Researcher: The target is a DUF2314 domain-containing protein from Alphaproteobacteria.

Target sequence: MRTPDLHDDGWCLESGLERHLLHPESFPIPDEATRTSLQPGDFAKLTFLVQTEDDEDPIVERMWVIVREVAGDTYFGLLDNEPDIDENDEFWLGTEVPFGQEHIIEVQKGDADSPAYAARPPLRSWPRA

Starting minibinder: MREEIREFWERYSGLGPDSKAYREGLRRLRRAIKERYYDSVAASIAFRRFAPEGRFSELDDEEFERRLEEFLRELEEIRRAQ

Here is the predicted structure of the unmutated complex.
């Protein structure tokens, strides 16, 4: 399965773990046990790089996704924040986002209805395989 | 906050996420909520209970006001918990 690519998809993810390792005291993240144990209905905050104009640097947005599927080392979640950039109609609330534990910068538990909410049809599915 | 939510409802109640105007309005409303009530998942969950999927146009004024009061109460509880 391929990962998001800024050029091909208009957005991609930045590693929170890599940023933490460079700045451990100023950029804390959840420990590895927490980042590897999320279940459907849990929320993960990720760092998105989002393409704007062709000749401009991407915008950085930190946004929540709700986990809907765990497949080995890959999480699939639905975007649960409204992006500031609206150049891509298929990048909005409910867009499916593949990510790994290395992308997670913050976690929160959902409520009892969150797993059912995460199971809803996505705005755009991320292709498997 | 109350008036901002009423303004959103009045302007966008017949629209949905396939509308650029709706998306802009929702983005502005959710940003205002984050600025006042801390950027937390609890606020997002409360907002979904208040503004169910689909369009607000299916709510009459009485039901909208009932949901609005419950939502504002939940936001204050979230603020106090932060």
């Amino acid at each position: 399965m391929r990962t998001p690519d800024l050029h091909d998809d208009g957005w991609c993810l930045e590693s929170g773990l890599e940023r933490h390792l460079l700045h451990p005291e100023s950029f804390p993240i959840p420990d590895e046990a927490t980042r590897t144990s999320l279940q459907p209905g849990d929320f993960a905050k990720l760092t998105f790089l989002v393409q704007t104009e062709d000749d401009e640097d991407p915008i950085v947005e930190r946004m929540w996704v709700i986990v809907r599927e765990v497949a080995g080392d890959t999480y699939f979640g639905l975007l649960d924040n409204e992006p500031d950039i609206d150049e891509n109609d298929e990048f909005w609330l409910g867009t499916e986002v593949p990510f790994g534990q290395e992308h997670i910068i913050e976690v929160q538990k959902g409520d009892a209805d969150s797993p059912a909410y995460a199971a809803r049809p996505p705005l755009r599915s991320w292709p498997r395989a | 906050m109350r008036e901002e939510i009423r303004e959103f409802w009045e302007r966008y109640s017949g629209l949905g996420p396939d509308s650029k105007a709706y998306r802009e309005g929702l983005r502005r409303l959710r940003r205002a909520i984050k600025e006042r009530y801390y950027d937390s998942v609890a606020a997002s969950i409360a907002f979904r209970r208040f503004a169910p999927e689909g369009r607000f146009s299916e709510l009459d004024d009485e039901e909208f006001e009932r949901r609005l009061e419950e939502f504002l109460r939940e936001l204050e509880e979230i603020r106090r918990a932060q």

Modeller: Every structure and binding effect here is computed, not measured.

Researcher: The first round changes binder Arg23 to Gln and Ile45 to Trp. Arg23 touches target Asp89 and Trp92; Ile45 rests against target Phe43, Gly110 and Asp111. Does the binder hold on any differently?

Modeller: Yes, its predicted hold is far weaker, with no reliable placement. Lost charge or added bulk could be responsible.

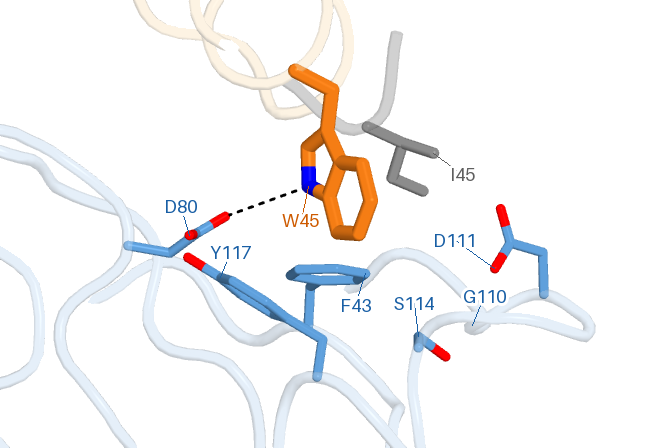
Ile45 to Trp near target Phe43 and Asp111, with the old side chain gray, the new orange and target residues blue. Here and below, any dashes link polar atoms that lie close in one sampled model; only those that persist from model to model count as bonds in the text.

Researcher: Next, Arg23 to Gln with Arg27 to Tyr. Arg27 lies along target Glu82, Pro83, Asp84 and Trp92. How does this rank?

Modeller: Far below the starting design in predicted binding, with no dependable pose. Removing positive charges beside an acidic target loop probably hurts.

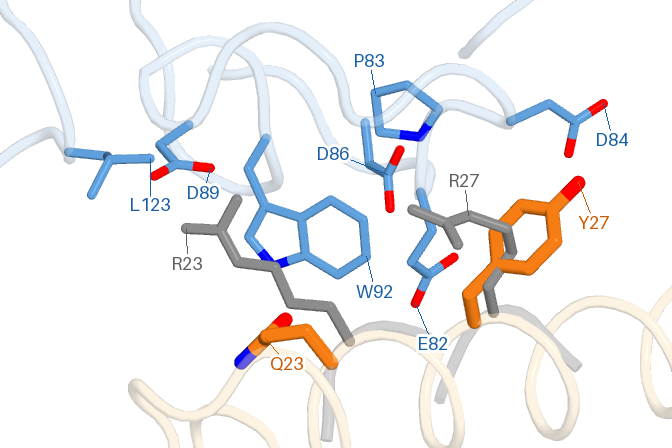
Arg23 to Gln and Arg27 to Tyr, overlaid on the earlier pose near target Asp84, Asp89 and Trp92.

Researcher: Take Val41 to Arg and Ala46 to Arg. Val41 touches target Phe43, Trp64 and Gln108; Ala46 has no steady partner. Which design binds more strongly?

Modeller: The starting design, by a wide predicted margin. The variant's placement is uncertain; arginine may suit that largely aromatic patch poorly.

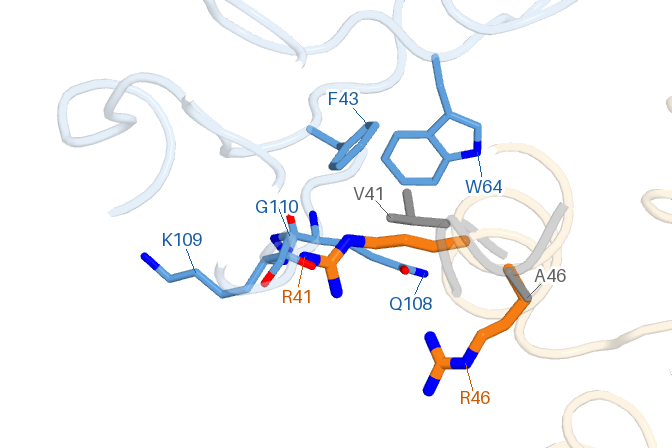
Val41 to Arg and Ala46 to Arg, overlaid on the earlier pose near target Phe43 and Trp64.

Researcher: Loop residue Glu53 has no steady target contact. Does Glu53 to Phe make a stronger binder?

Modeller: Yes, it is predicted stronger and becomes the running best. Phe53 nestles against target Leu78, Leu93, Gly94, Tyr117 and Arg120, with a backbone hydrogen bond to Tyr117. Burying a ring in this largely hydrophobic site likely helps. The pose also shifts: binder Pro17 and Leu26 reach target Trp92, while binder Val41 leaves target Phe43 and Trp64.

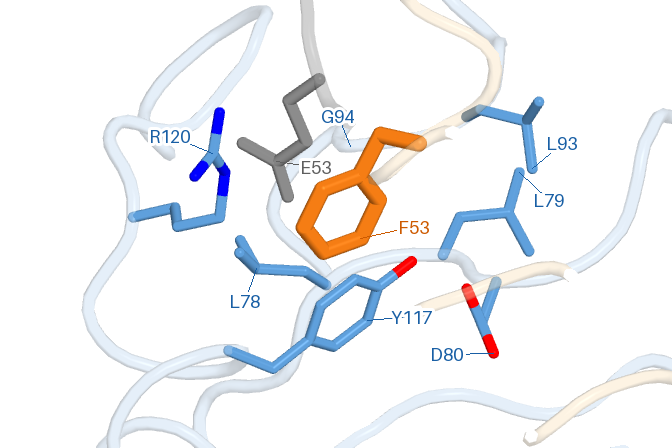
Glu53 to Phe near target Leu78, Leu93 and Tyr117, with the old binder overlaid on the new pose.

Researcher: Ser44 also lacks a steady partner. What's the verdict on Ser44 to Arg?

Modeller: Unfavorable: much weaker predicted binding. Arg44 reaches target Trp64, but that contact doesn't explain the loss.

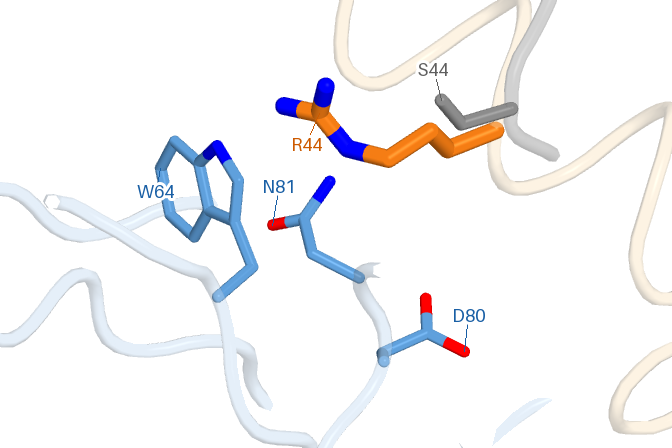
Ser44 to Arg near target Trp64, Asp80 and Asn81.

Researcher: Now Arg23 to Gln, Arg27 to Ile, Lys34 to Arg and Arg55 to Lys. In this pose Arg23 and Arg27 form salt bridges with target Asp86; Lys34 grazes target Asn81, and Arg55 brushes target Leu93. Does the hold change?

Modeller: Yes, it is predicted to loosen greatly, leaving no trustworthy pose. Losing the Asp86 bridges is a plausible cause.

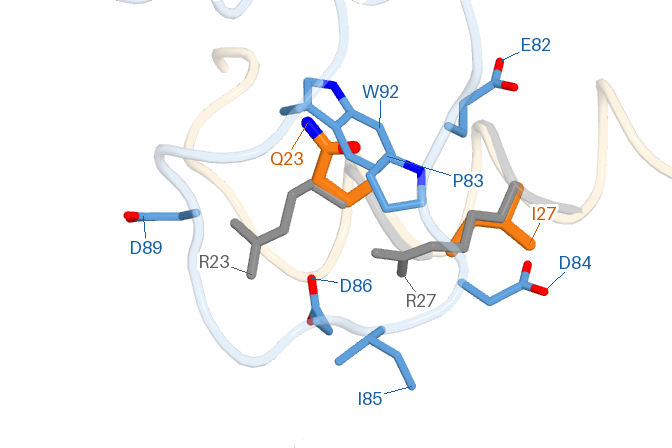
Arg23 to Gln and Arg27 to Ile, overlaid on the earlier pose near target Asp86 and Trp92.

Researcher: Where does Arg23 to Asn alone rank? Besides bridging to target Asp86, the arginine leans on Asp89 and Trp92.

Modeller: Far below the running best in the predictions, without a settled pose. This isolates position 23: short, neutral asparagine probably cannot replace arginine's reach and charge.

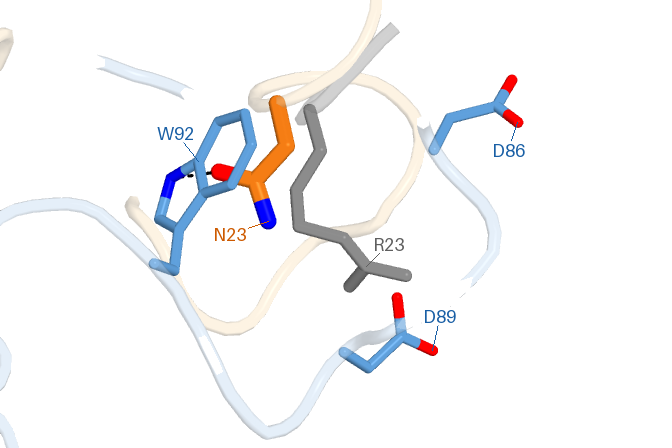
Arg23 to Asn near target Asp86, Asp89 and Trp92.

Researcher: Compare Glu24 to Phe plus Phe53 to Glu with the running best. Glu24 sits near the like-charged target Asp86; Phe53 occupies the site around target Leu78. Which is stronger?

Modeller: The running best is predicted far stronger, and the variant has no clear placement. Giving up the buried ring likely outweighs any relief of repulsion.

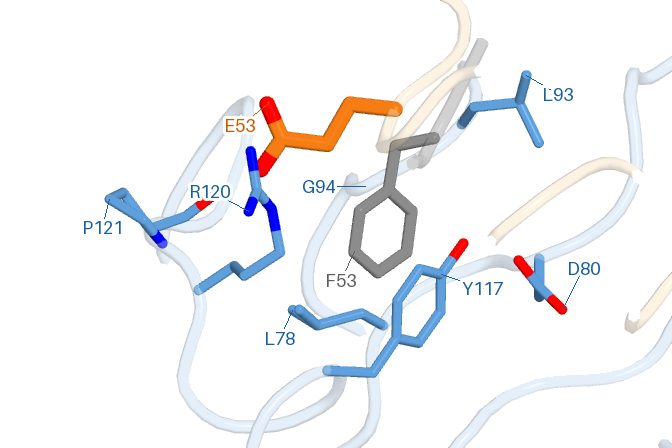
Phe53 to Glu, overlaid on the earlier pose near target Leu78, Leu93 and Tyr117.

Researcher: This round combines Glu4 to Leu, Arg6 to Glu, Val41 to Ile and Ile45 to His. The first two lack steady contacts, Val41 touches target Gln108, and Ile45 just skims target Asp111. Is it stronger?

Modeller: Yes, in the predictions, and all four carry forward. Ile41 keeps the Gln108 contact, while His45 settles against target Phe43, Gly110 and Asp111. Leu4 and Glu6 still have no steady partners. Histidine's polar ring may suit that mixed surface, though no mutation can be credited individually.

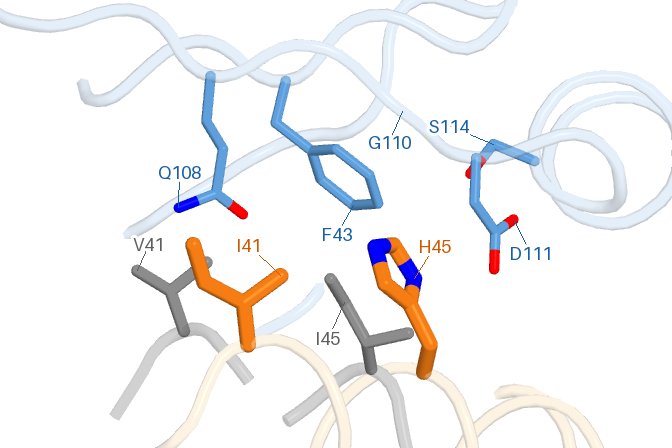
Ile45 to His and Val41 to Ile near target Phe43, Gln108 and Asp111.

Researcher: What's the verdict on Tyr38 to Asp with Ser57 to Asp? Both are loop positions without steady target contacts.

Modeller: Favorable: predicted binding improves, making this the running best. Neither aspartate engages the target. Binder Phe53 gains target Ile66, while binder Arg55 loses a hydrogen bond to target Pro121, so any explanation seems indirect.

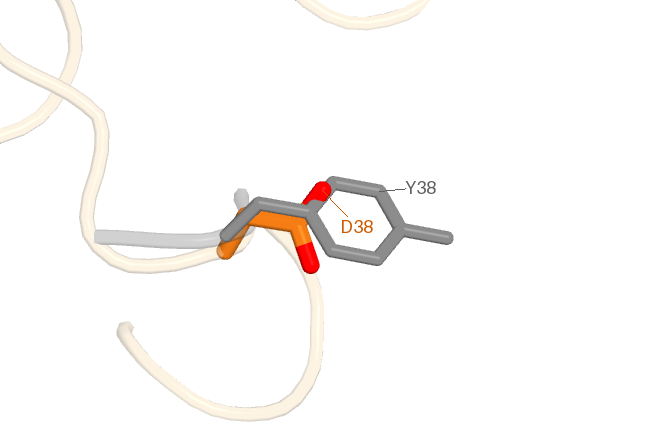
Tyr38 to Asp, with no target residue close enough to draw.

Researcher: Consider Pro17 to Gly and Glu58 to Ile. Pro17 rests on target Trp92 and Leu123; Glu58 forms a salt bridge with target Arg120. Does the binder hold on differently?

Modeller: Yes, its predicted hold weakens. Gly17 only grazes Trp92 and Ile58 finds no partner. Binder Arg23 also loses its bridge to target Asp86. Reduced packing and lost charge pairing may both contribute.

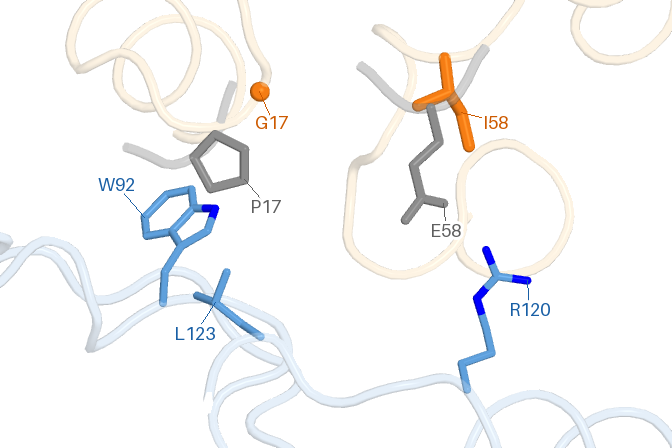
Pro17 to Gly and Glu58 to Ile near target Trp92, Arg120 and Leu123.

Researcher: How do Arg27 to Gln and Arg49 to His rank together? Arg27 bridges to target Asp86 and bonds to Pro83's backbone; Arg49 bridges to target Asp111 and Asp113.

Modeller: Level in predicted binding, so neither is kept. Gln27 hydrogen-bonds to the target backbone at Pro83 and Asp84 and still touches Trp92; His49 bonds to Asp113. Binder Lys20 also gains a bridge to target Asp86 as Arg23 loses one. These substitute contacts may offset the lost charges.

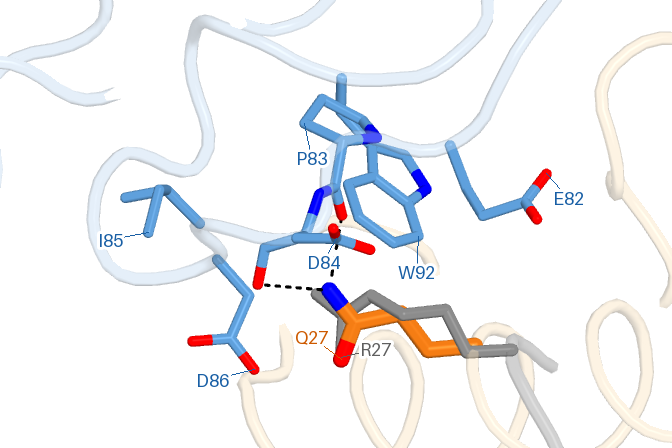
Arg27 to Gln near target Pro83, Asp84 and Trp92.

Researcher: Next come Lys20 to Gln, Phe53 to Glu, Gly54 to Leu and Asp60 to Ser. Lys20 pairs with target Glu87, Phe53 fills its hydrophobic site, Gly54 brushes target Leu93, and Asp60 has no steady partner. Which design binds more strongly?

Modeller: The running best, by far, as modelled. The variant has no reliable pose, and losing Phe53 is again a likely contributor.

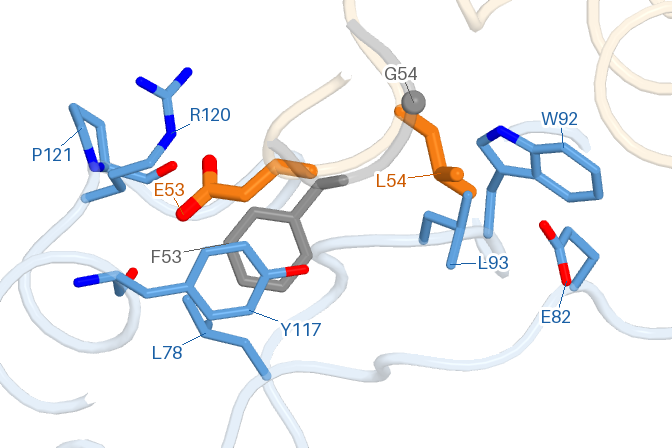
Phe53 to Glu and Gly54 to Leu, overlaid on the earlier pose near target Leu93 and Tyr117.

Researcher: Take Glu24 to Leu, Arg27 to Lys, Arg30 to Val and Arg49 to Leu. Glu24 neighbours target Asp86, and the arginines pair with target Asp86, Glu82 and Asp111/Asp113 respectively. Is this stronger?

Modeller: No, it is predicted far weaker, with uncertain placement. Valine and leucine can offer those acids neither charge nor side-chain hydrogen bonds, which may explain it.

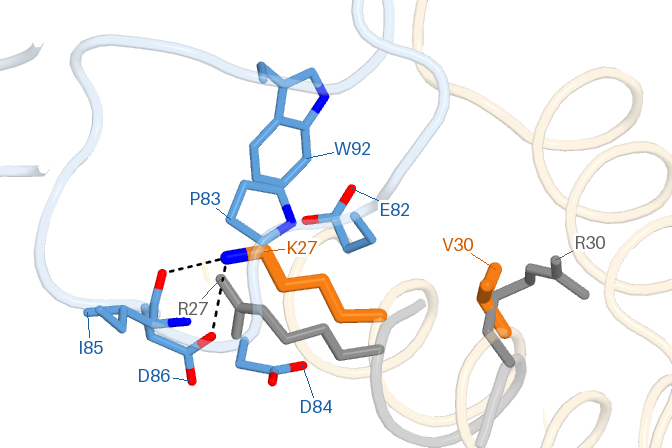
Arg27 to Lys and Arg30 to Val near target Glu82, Asp86 and Trp92.

Researcher: What about Pro17 to Leu, Arg23 to Val, Ile41 to Thr and His45 to Asn? Pro17 and Arg23 touch target Trp92, Ile41 meets target Gln108, and His45 hydrogen-bonds to target Asp111. The verdict?

Modeller: Unfavorable: predicted binding falls sharply, with no dependable pose. Losing Arg23 could suffice, so this says little about the others.

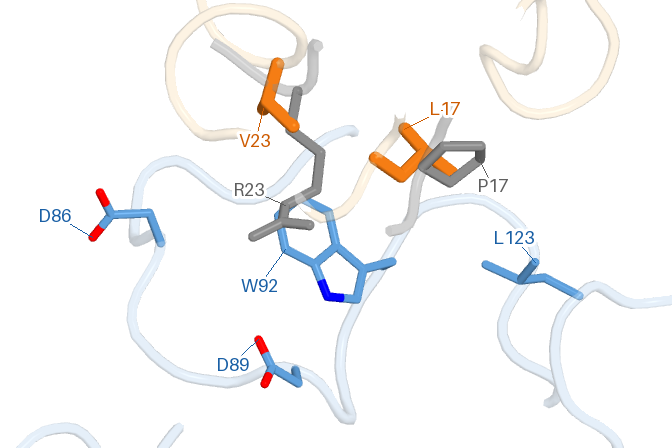
Arg23 to Val and Pro17 to Leu near target Asp86, Trp92 and Leu123.

Researcher: Does Arg23 to Trp alone change the hold? The arginine bonds to target Asp86 through both charge and a backbone hydrogen bond.

Modeller: Yes, the modelled hold is much weaker. Trp23 lies against target Trp92 and Leu93, but binder Leu26 and Arg27 lose Trp92, and Arg27 loses its Asp86 bridge. Aromatic bulk apparently disturbs the neighbours without replacing the charge.

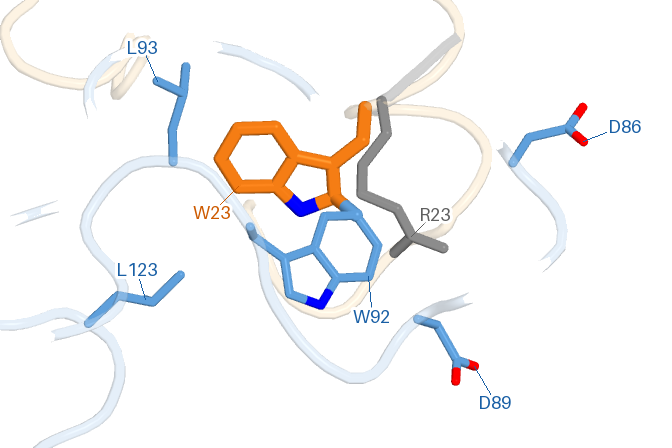
Arg23 to Trp near target Asp86, Trp92 and Leu93.

Researcher: Arg48 bridges to target Asp80 and lies against Phe43 and Tyr117. Where does Arg48 to His rank?

Modeller: Level in predicted binding, so Arg48 stays. His48 keeps both aromatic contacts and hydrogen-bonds to Asp80 and Tyr117, which probably compensates for the salt bridge.

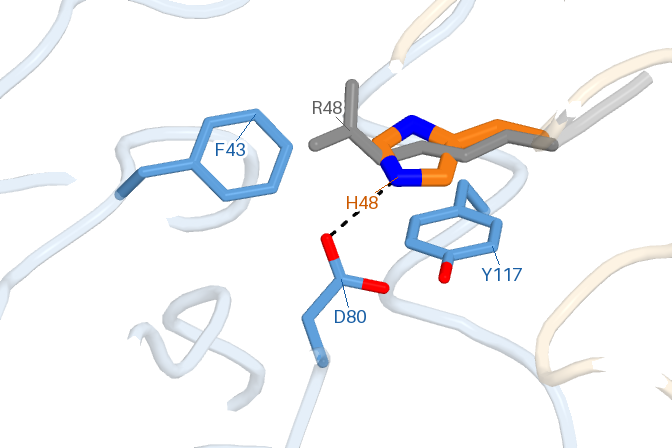
Arg48 to His near target Phe43, Asp80 and Tyr117.

Researcher: Compare Lys20 to Glu, His45 to Val, Pro52 to His and Phe53 to Glu with the running best. Lys20 pairs with target Glu87, His45 bonds to target Asp111, and Pro52 and Phe53 touch target Tyr117 and Arg120. Which is stronger?

Modeller: The running best is predicted far stronger; the variant cannot be placed reliably. The ring at 53 is gone, and Glu20 may repel the target's acidic loop.

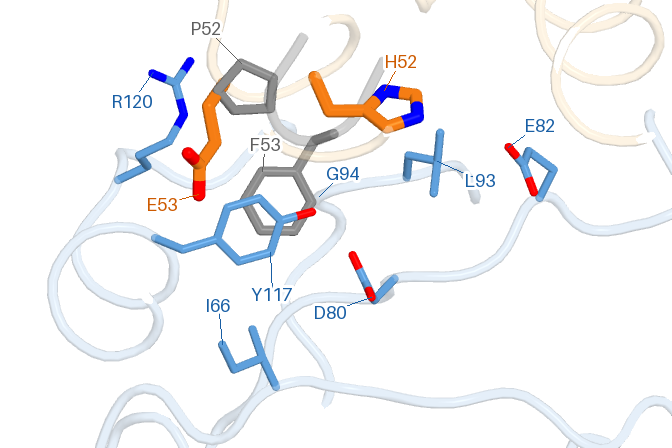
Phe53 to Glu and Pro52 to His, overlaid on the earlier pose near target Tyr117 and Arg120.

Researcher: Which design is best overall?

Modeller: The one from round ten, with Leu4, Glu6, Asp38, Ile41, His45, Phe53 and Asp57. It is predicted to bind far better than the start, with a confidently modelled interface.

Final sequence: MRELIEEFWERYSGLGPDSKAYREGLRRLRRAIKERYDDSIAASHAFRRFAPFGRFDELDDEEFERRLEEFLRELEEIRRAQ

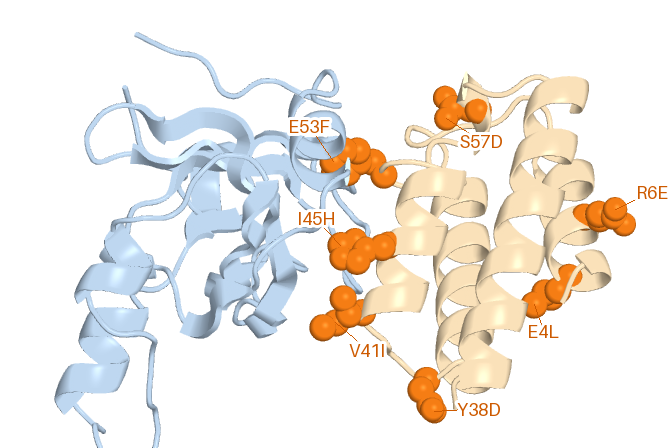
The final complex, with the target pale blue, the binder pale orange and changed side chains as orange spheres.

Researcher: What does this target want from a binder?

Modeller: The predictions favor two anchors: Phe53 in the hydrophobic site around target Leu78, Leu93 and Tyr117, and Arg23 against target Asp86, Asp89 and Trp92. Around them, binder Lys20, Arg27, Arg30 and Arg31 meet the target's acidic loop, Pro17 and Leu26 cover target Trp92, and Glu58 pairs with target Arg120.

On the binder's third helix, they favor side chains that can hydrogen-bond to target acids: His45, and arginine or histidine at 48. Gln27 and His49 appear tolerable together, so not every salt bridge looks essential. They disfavor replacing Arg23, returning glutamate to position 53, putting arginine at 44, and swapping several acid-facing residues for hydrophobic ones at once.